# Side-chain swaps in a nanobody against a VRR-NUC domain protein

The target is a bacterial VRR-NUC domain-containing protein.

Target sequence: MLESKIEAKVTEYAKKQGLLVYKFTSPNNKGVPDRIFIYKGNVFFIEFKSARGRFSKLQKFTIEQIKNNSIAVYTVRNVQHGIRIIKNYVDREKLY

Starting nanobody, numbered sequentially along the chain: QVQLQESGGGLVQPGGSLRLSCAASGLTGRIFAASWYRQAPGKERELVATTNALRDTTQYADSVKGRFTISRDNAKNTVSLQMNSLKPEDTAVYYCNLDAHEEDGSAMYWGQGTQVTVSS

The two are predicted to dock like this:
């Protein structure tokens, strides 16, 4: 499945669950993850890849910097995996 | 490839204790969040415990508060659930769920489950 189709389906599900989802860009750094997700004090990123998609050196470096600042950057290569991530964040917030 | 192996399930009498463990083999990074879910026959899967080092939070379902304790050991890439004062209502398949920082980004993994049966 094309990564753009994976991205669209996961984004649609996340919005239906009440997450804020934005496309994420940085004019000075093209290695930033594809989308930022915000939910009830959680902030995380998802980078969407096809099944065989590779990371550039700039992407690897950028993702490592974000992780080193205590923010998760998930790599999602299929729709079900992305949906499971979103569902688990929703589930975790129900325990308040 | 990362694989999660739950262990520590089994048959126990009411009032007894079990300690579940979840070991992540093949993990190149560090666990930053962990959760335990359970699913009883004919019921939906439910989250019973979760901990997240990125937010410094630990939360439990009301049905297990004071009886269950989630912990993680990043040196061993393991997560545990200490279950005390077990009740027949705790009978279920228990699943671990882990979030870790990996070489190519963060990842979330799900285990295969371990059976816990609380019966007199």
């Amino acid at each position: 499945m094309l990564e753009s189709k994976i991205e669209a389906k996961v984004t649609e599900y996340a919005k239906k669950q009440g997450l804020l989802v934005y496309k994420f860009t940085s004019p000075n750094n093209k290695g930033v993850p594809d989308r930022i997700f915000i939910y009830k004090g959680n902030v995380f990123f998802i980078e969407f890849k096809s099944a065989r998609g590779r990371f550039s050196k700039l992407q690897k470096f950028t993702i490592e910097q974000i992780k080193n600042n205590s923010i998760a950057v998930y790599t999602v290569r299929n729709v079900q995996h992305g949906i499971r991530i979103i569902k688990n964040y929703v589930d975790r917030e129900k325990l308040y | 490839q990362v694989q999660l192996q739950e262990s520590g399930g089994g048959l126990v009498q009411p009032g007894g204790s079990l300690r579940l463990s979840c070991a992540a083999s093949g993990l190149t990074g560090r666990i930053f969040a962990a959760s335990w879910y359970r699913q009883a026959p004919g019921k939906e899967r439910e989250l019973v415990a979760t901990t997240n080092a990125l937010r410094d939070t630990t939360q439990y379902a009301d049905s297990v508060k004071g009886r269950f304790t989630i912990s993680r050991d990043n040196a061993k890439n393991t997560v545990s659930l200490q279950m005390n004062s077990l009740k027949p209502e705790d009978t279920a398949v228990y699943y671990c769920n882990l979030d870790a920082h990996e070489e190519d980004g963060s990842a979330m993994y799900w285990g295969q489950g371990t059976q816990v049966t609380v019966s007199s």

All structures and binding outcomes here are computed predictions, not measurements.

## CDR2 and CDR3

The first variant has tyrosine in place of Arg55, alanine in place of Asn97, aspartate in place of Glu102 and glutamine in place of Gly105. It is predicted to bind far worse than the starting design, which remains the template. Tyr55 gains a hydrogen bond to the backbone of target Val43 but gives up arginine's salt bridge to Glu93, and Ala97 cannot keep asparagine's hydrogen bonds to target Asn88 and Arg92. Asp102 preserves a backbone bond to target Lys67, while Gln105 bonds to target Thr75 as binder Asp104 loses its own bond there. Lost polar contacts may explain the decline, though no swap is isolated.

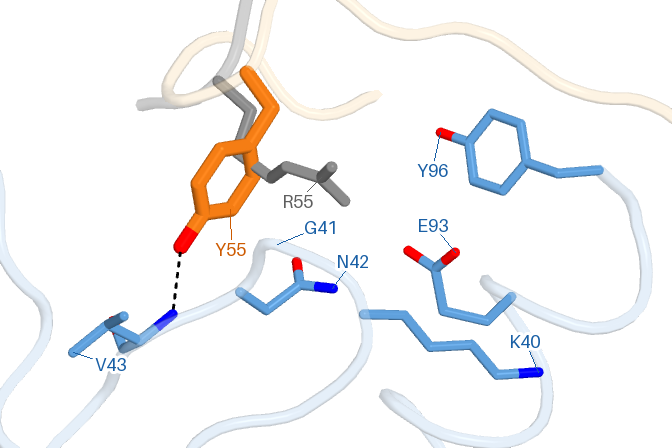
Tyrosine in place of Arg55 near target Asn42, Val43 and Glu93, with the old side chain gray, the new one orange and target residues blue. In every panel, a dashed line is a polar contact in that particular model; the discussion ignores those that don't recur across predictions.

Glycine in place of Asp99, with leucine in place of Glu102, is expected to hurt greatly. In the template, Asp99 hydrogen-bonds to target Tyr74 and pairs with the positive charge of Arg92, neither of which glycine can do. That is a plausible cause, but the variant has no reliably modelled placement to inspect.

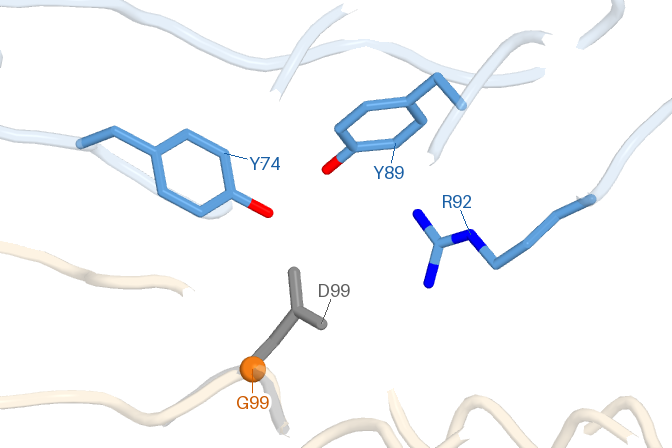
Glycine in place of Asp99, with target Tyr74, Tyr89 and Arg92.

Another variant combines tyrosine in place of Arg55, phenylalanine in place of Gln59, threonine in place of Asn97 and arginine in place of Glu103. Predicted binding is much worse. The swaps disturb the template's contacts with target Glu93, Leu95 and Asn88 and put a positive charge near target Lys67, but the binding arrangement is too uncertain to show which matters.

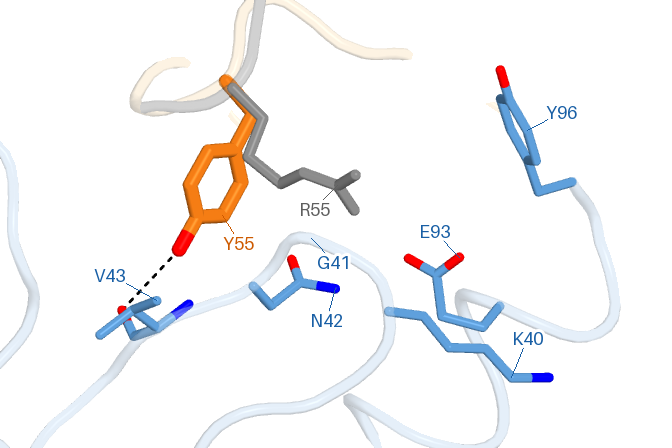
Tyrosine in place of Arg55, with target Asn42, Val43 and Glu93.

## CDR1 and CDR3 near the target's Tyr74 and Arg92

Isoleucine in place of Ala33 in CDR1 is expected to help, and this variant becomes the template. Alanine makes no consistent contact, whereas the longer, branched side chain reaches Tyr89 and Arg92 on a target helix. Binder Phe32 and Asp99 also settle against target Tyr74. Better filling of this space appears to outweigh the loss of the polar links from Asn97 and Asp99 to target Arg92.

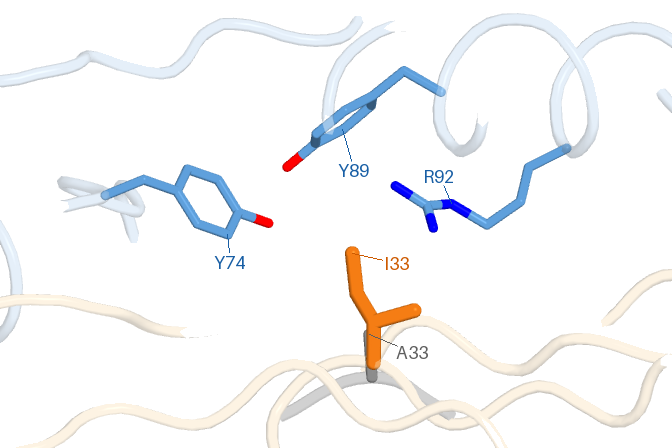
Isoleucine in place of Ala33, with target Tyr74, Tyr89 and Arg92.

With alanine in place of Ser106 and isoleucine in place of Met108, the nanobody is predicted to bind better, and both swaps are carried forward. Ala106 gives up serine's side-chain hydrogen bond but keeps the backbone pairing with Val73 and Thr75 of a target strand. Ile108 retains methionine's contacts with target Arg84 and Ile85 and adds His81, including a bond through its own backbone. Binder Asp99 regains its salt bridge to target Arg92, and Asp104 forms one with target Lys60. Either swap could account for the gain.

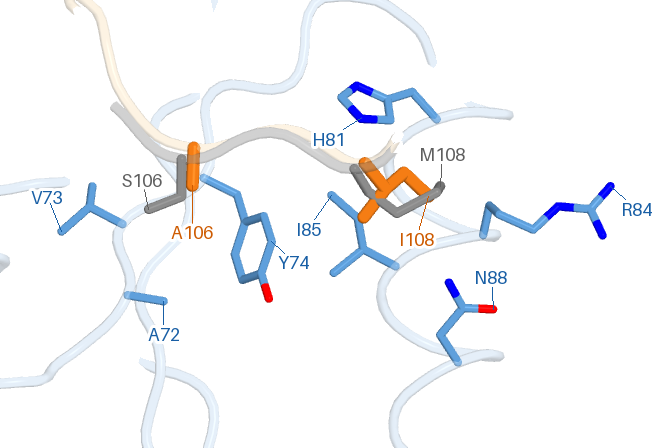
Alanine in place of Ser106 and isoleucine in place of Met108, with target Val73, Tyr74, His81, Arg84 and Ile85.

Glutamate in place of Asp99 and serine in place of Ala106 are together expected to hurt substantially. Glu99 keeps aspartate's contacts, but position 106 loses its backbone pairing with target Thr75, and Asp104 loses target Lys60. Since serine supports that pairing in the starting design, the longer acid may be displacing CDR3, although this pair of swaps cannot establish it.

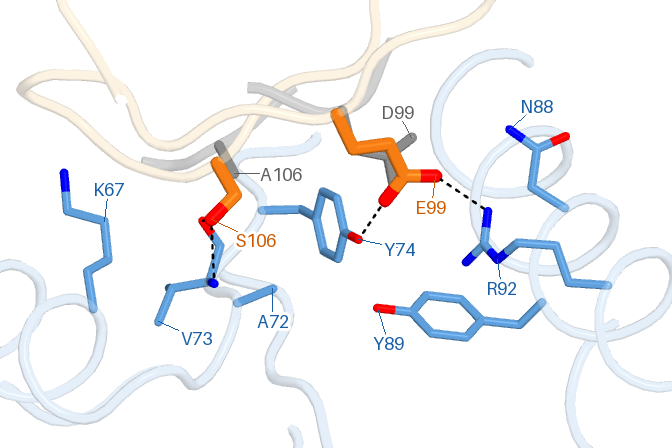
Serine in place of Ala106 and glutamate in place of Asp99, with target Val73, Tyr74 and Arg92.

## Around the target's loops and adjoining strand

A variant with proline in place of Leu54 and tyrosine in place of Arg55 is predicted to bind worse. Leucine rests against target Ser70 and Ala72, and arginine hydrogen-bonds to target Asn42. Both replacements only graze the target, which suggests that this part of CDR2 loses its hold.

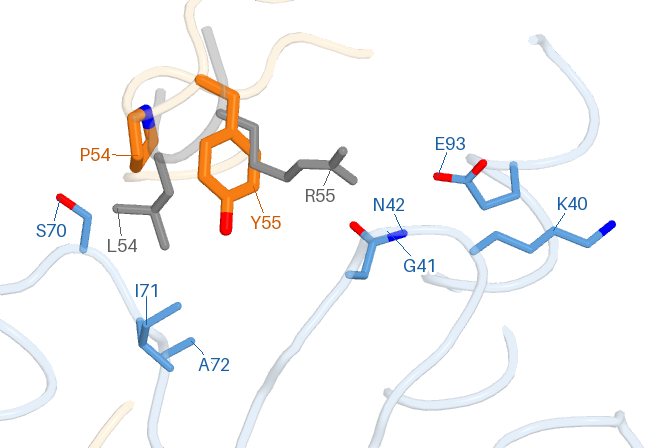
Tyrosine in place of Arg55 and proline in place of Leu54, with target Asn42, Ser70, Ile71 and Ala72.

Alanine in place of Asp99, paired with leucine in place of Ala106, is expected to hurt severely. No dependable complex emerges, so any explanation rests on the template: alanine removes the acid facing target Arg92, and leucine may crowd the strand around target Tyr74.

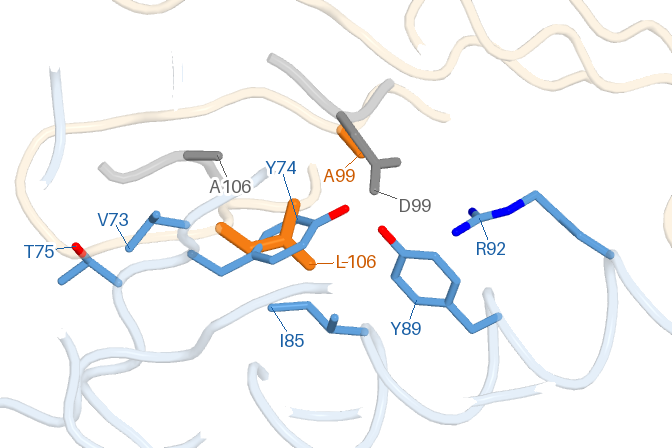
Leucine in place of Ala106 and alanine in place of Asp99, laid onto the earlier design's pose, with target Val73, Tyr74, Thr75 and Arg92.

The next variant has histidine in place of Arg30, tyrosine in place of Leu54, asparagine in place of Asp56 and tyrosine in place of His101. It is predicted to bind better and becomes the template, with all four swaps retained. Tyr101 keeps histidine's contact with target Lys67, adds Ala72 and hydrogen-bonds to the target backbone at Ile71 and Val73. His30 newly meets target Lys67, and Tyr54 lies against target Ser70 and Ile71. Asn56, like the aspartate before it, has no lasting contact. The added aromatic surface and backbone bonds plausibly contribute, but this variant cannot apportion the credit.

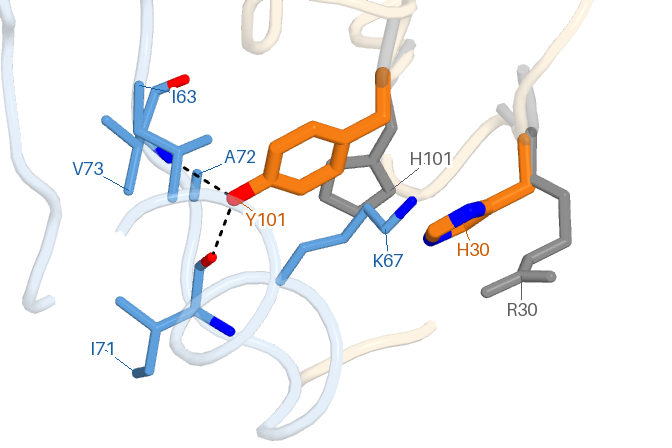
Tyrosine in place of His101 and histidine in place of Arg30, with target Lys67, Ile71, Ala72 and Val73.

Arginine in place of Tyr54, with serine in place of Asp104, is expected to hurt a great deal. Arg54 bonds to the backbone of target Ser70 but leaves Ile71, and binder His30 loses target Lys67. Ser104 keeps aspartate's contacts with target Phe55 and Thr75. Both swaps make the binder more positive near target lysines, which may be unfavorable, though the contacts alone hardly explain so large a drop.

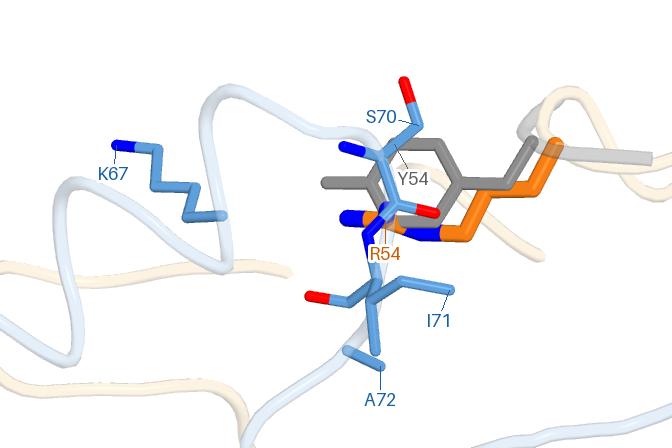
Arginine in place of Tyr54, with target Lys67, Ser70, Ile71 and Ala72.

Given phenylalanine in place of Tyr101 and leucine in place of Asp104, the nanobody is predicted to bind worse. Phe101 still lies against target Lys67 and Ala72, but lacks the hydroxyl needed to bond to the target backbone. Leu104 spreads over target Phe55, Lys60 and Ile63, while positions 104 and 106 both lose their bonds to target Thr75. The extra nonpolar contact apparently does not repay the lost hydrogen bonds.

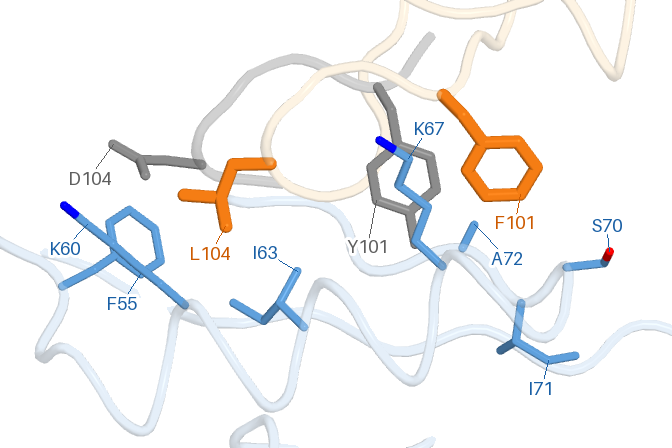
Phenylalanine in place of Tyr101 and leucine in place of Asp104, with target Phe55, Lys60, Ile63, Lys67 and Ile71.

Leucine in place of Arg55 is expected to make little difference, and the template keeps arginine. The hydrogen bond to target Asn42 and the salt bridge to Glu93 disappear, and leucine only brushes the surface. These interactions therefore seem dispensable here, perhaps because water competes for them. The loss of this arginine is thus a doubtful explanation for the earlier declines.

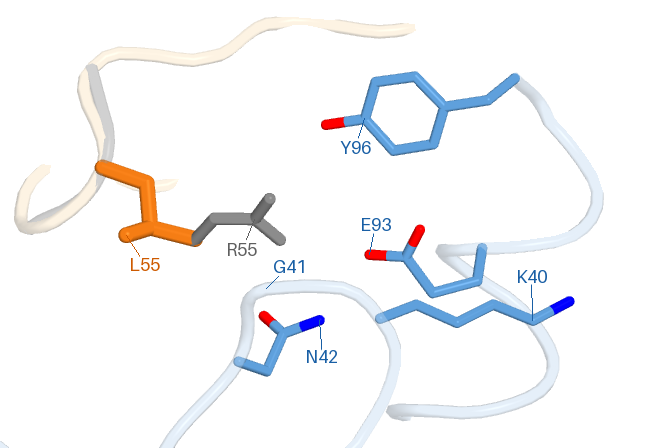
Leucine in place of Arg55, with target Gly41, Asn42 and Glu93.

A further variant carries arginine in place of Phe32, leucine in place of Tyr54, lysine in place of Arg55 and glutamine in place of Tyr101. It is predicted to bind far worse. Arg32 trades ring contact with target Ala72 and Tyr74 for a hydrogen bond to Tyr74, Leu54 loses target Ile71, and Lys55 scarcely reaches the target. Gln101 retains only target Lys67, and Asp99 loses its salt bridge. Removing several aromatic rings from one patch probably loosens the fit.

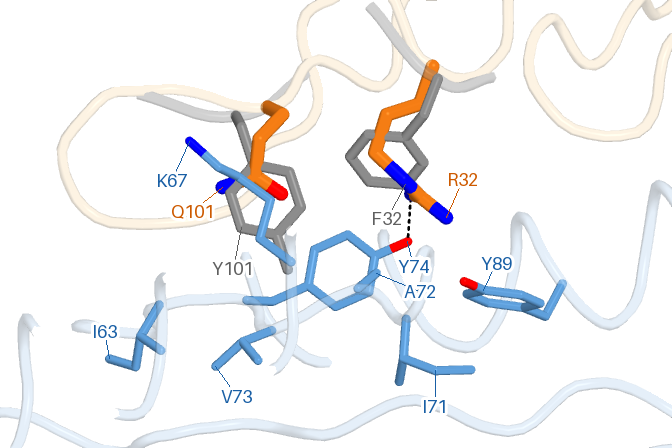
Glutamine in place of Tyr101 and arginine in place of Phe32, with target Lys67, Ile71, Ala72 and Tyr74.

## CDR3 along the target's strand

Tyrosine in place of Ala107 leaves predicted binding about level, so alanine stays. The ring reaches target Thr75 and His81, well beyond alanine's faint contact, and Asp104 gains a salt bridge to target Arg77. However, binder Ile108 loses its backbone bond to target His81, and the changes may cancel.

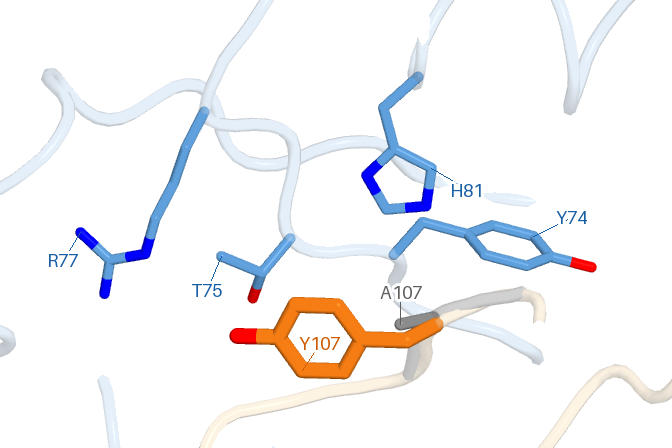
Tyrosine in place of Ala107, with target Tyr74, Thr75, Arg77 and His81.

On its own, leucine in place of Tyr101 is expected to hurt greatly. Leucine still touches target Lys67 but loses Ala72 and the hydrogen bonds to the backbone of Ile71 and Val73. Binder His30 and Ile108 also lose interactions. This single swap shows the position's weight in the predictions, and suggests that it needs tyrosine's reach and hydroxyl rather than hydrophobicity alone.

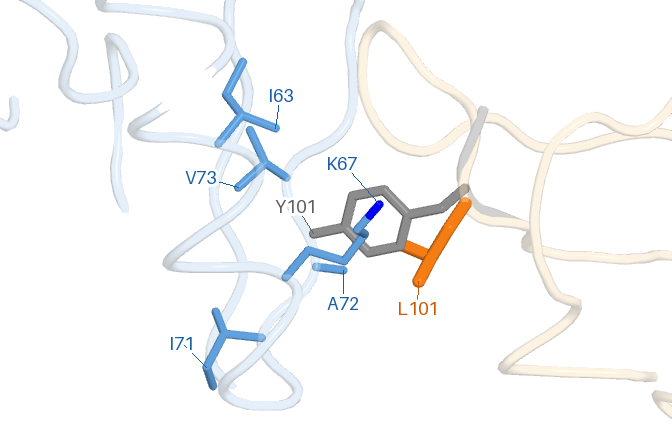
Leucine in place of Tyr101, with target Lys67, Ile71, Ala72 and Val73.

Glutamate in place of Asp99, serine in place of Asp104, proline in place of Gly105 and lysine in place of Ala106 give a variant predicted to bind much worse. Its position on the target is unresolved. Proline's rigid backbone and lysine's bulk could each disrupt the template's pairing with target Val73 and Thr75, and the longer acid at 99 may also contribute.

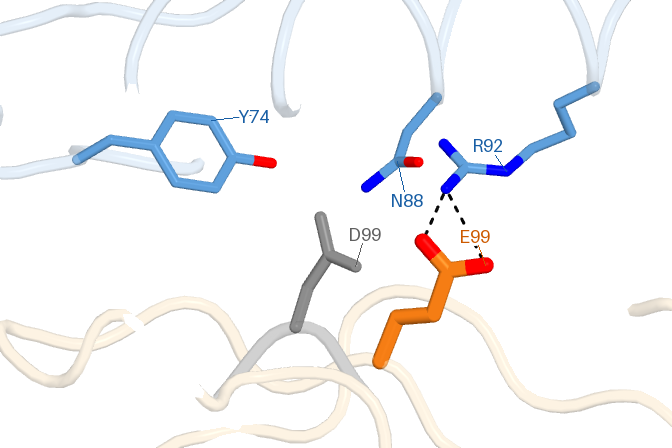
Glutamate in place of Asp99, with target Tyr74, Asn88 and Arg92.

Leucine in place of Tyr54, combined with valine in place of Ala106, is expected to hurt markedly. Leu54 loses target Ile71. Val106 touches more of the target, including Ala72 and Val73, but loses the backbone pairing with Thr75, while binder Phe32 leaves target Tyr74 and Asn97 releases target Asn88. The branched side chain may wedge the chains apart, though its effect cannot be separated from that of Leu54.

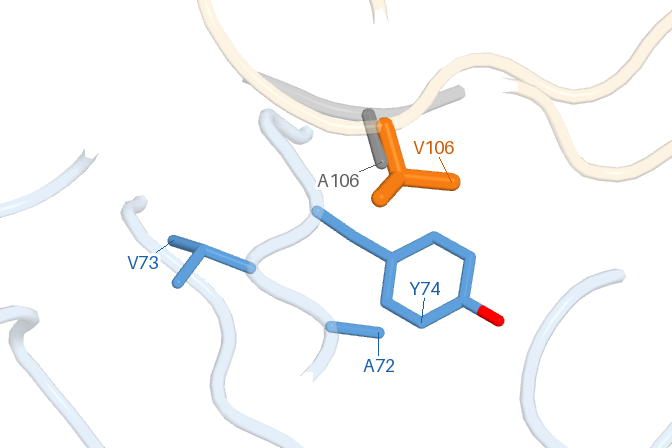
Valine in place of Ala106, with target Ala72, Val73 and Tyr74.

## The whole interface

The best design overall carries His30, Ile33, Tyr54, Asn56, Tyr101, Ala106 and Ile108. It is predicted to bind far better than the starting nanobody, and its interface is modelled with confidence.

Final sequence: QVQLQESGGGLVQPGGSLRLSCAASGLTGHIFIASWYRQAPGKERELVATTNAYRNTTQYADSVKGRFTISRDNAKNTVSLQMNSLKPEDTAVYYCNLDAYEEDGAAIYWGQGTQVTVSS

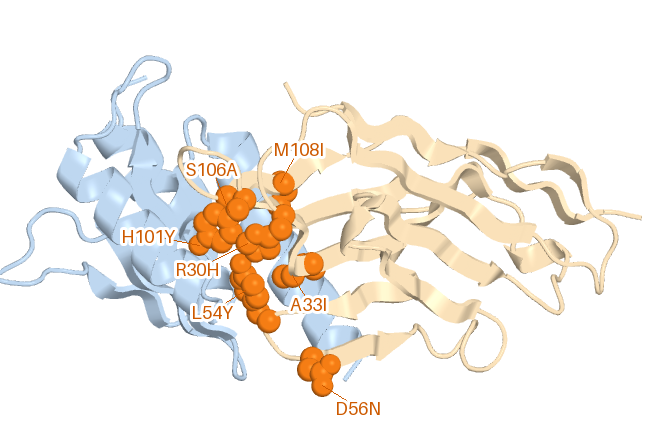
The whole final complex, with the target pale blue, the binder pale orange and side chains that differ from the start as orange spheres.

The predictions favor a CDR3 that pairs its backbone with the target's Val73–Thr75 strand, with a small residue, preferably alanine, at binder position 106. They favor tyrosine at 101, bonding to the target backbone at Ile71 and Val73, and isoleucine at 33, filling the space beside target Arg92. Single swaps support those two choices directly.

Evidence from combined swaps favors aspartate at 99 between target Tyr74 and Arg92, asparagine at 97 for target Asn88, and aspartate at 104 beside target Phe55 and Thr75. It also favors aromatic rings at 32 and 54 against the target's Ser70–Ala72 loop, and isoleucine at 108 against the helix bearing target His81 and Ile85. Positions 55 and 107 each tolerate a very different side chain.

The changes to avoid, by these predictions, are removing the ring or hydroxyl at 101, removing or lengthening the acid at 99, adding bulk at 106, and gaining side-chain contact at the cost of backbone hydrogen bonds to the target's strand.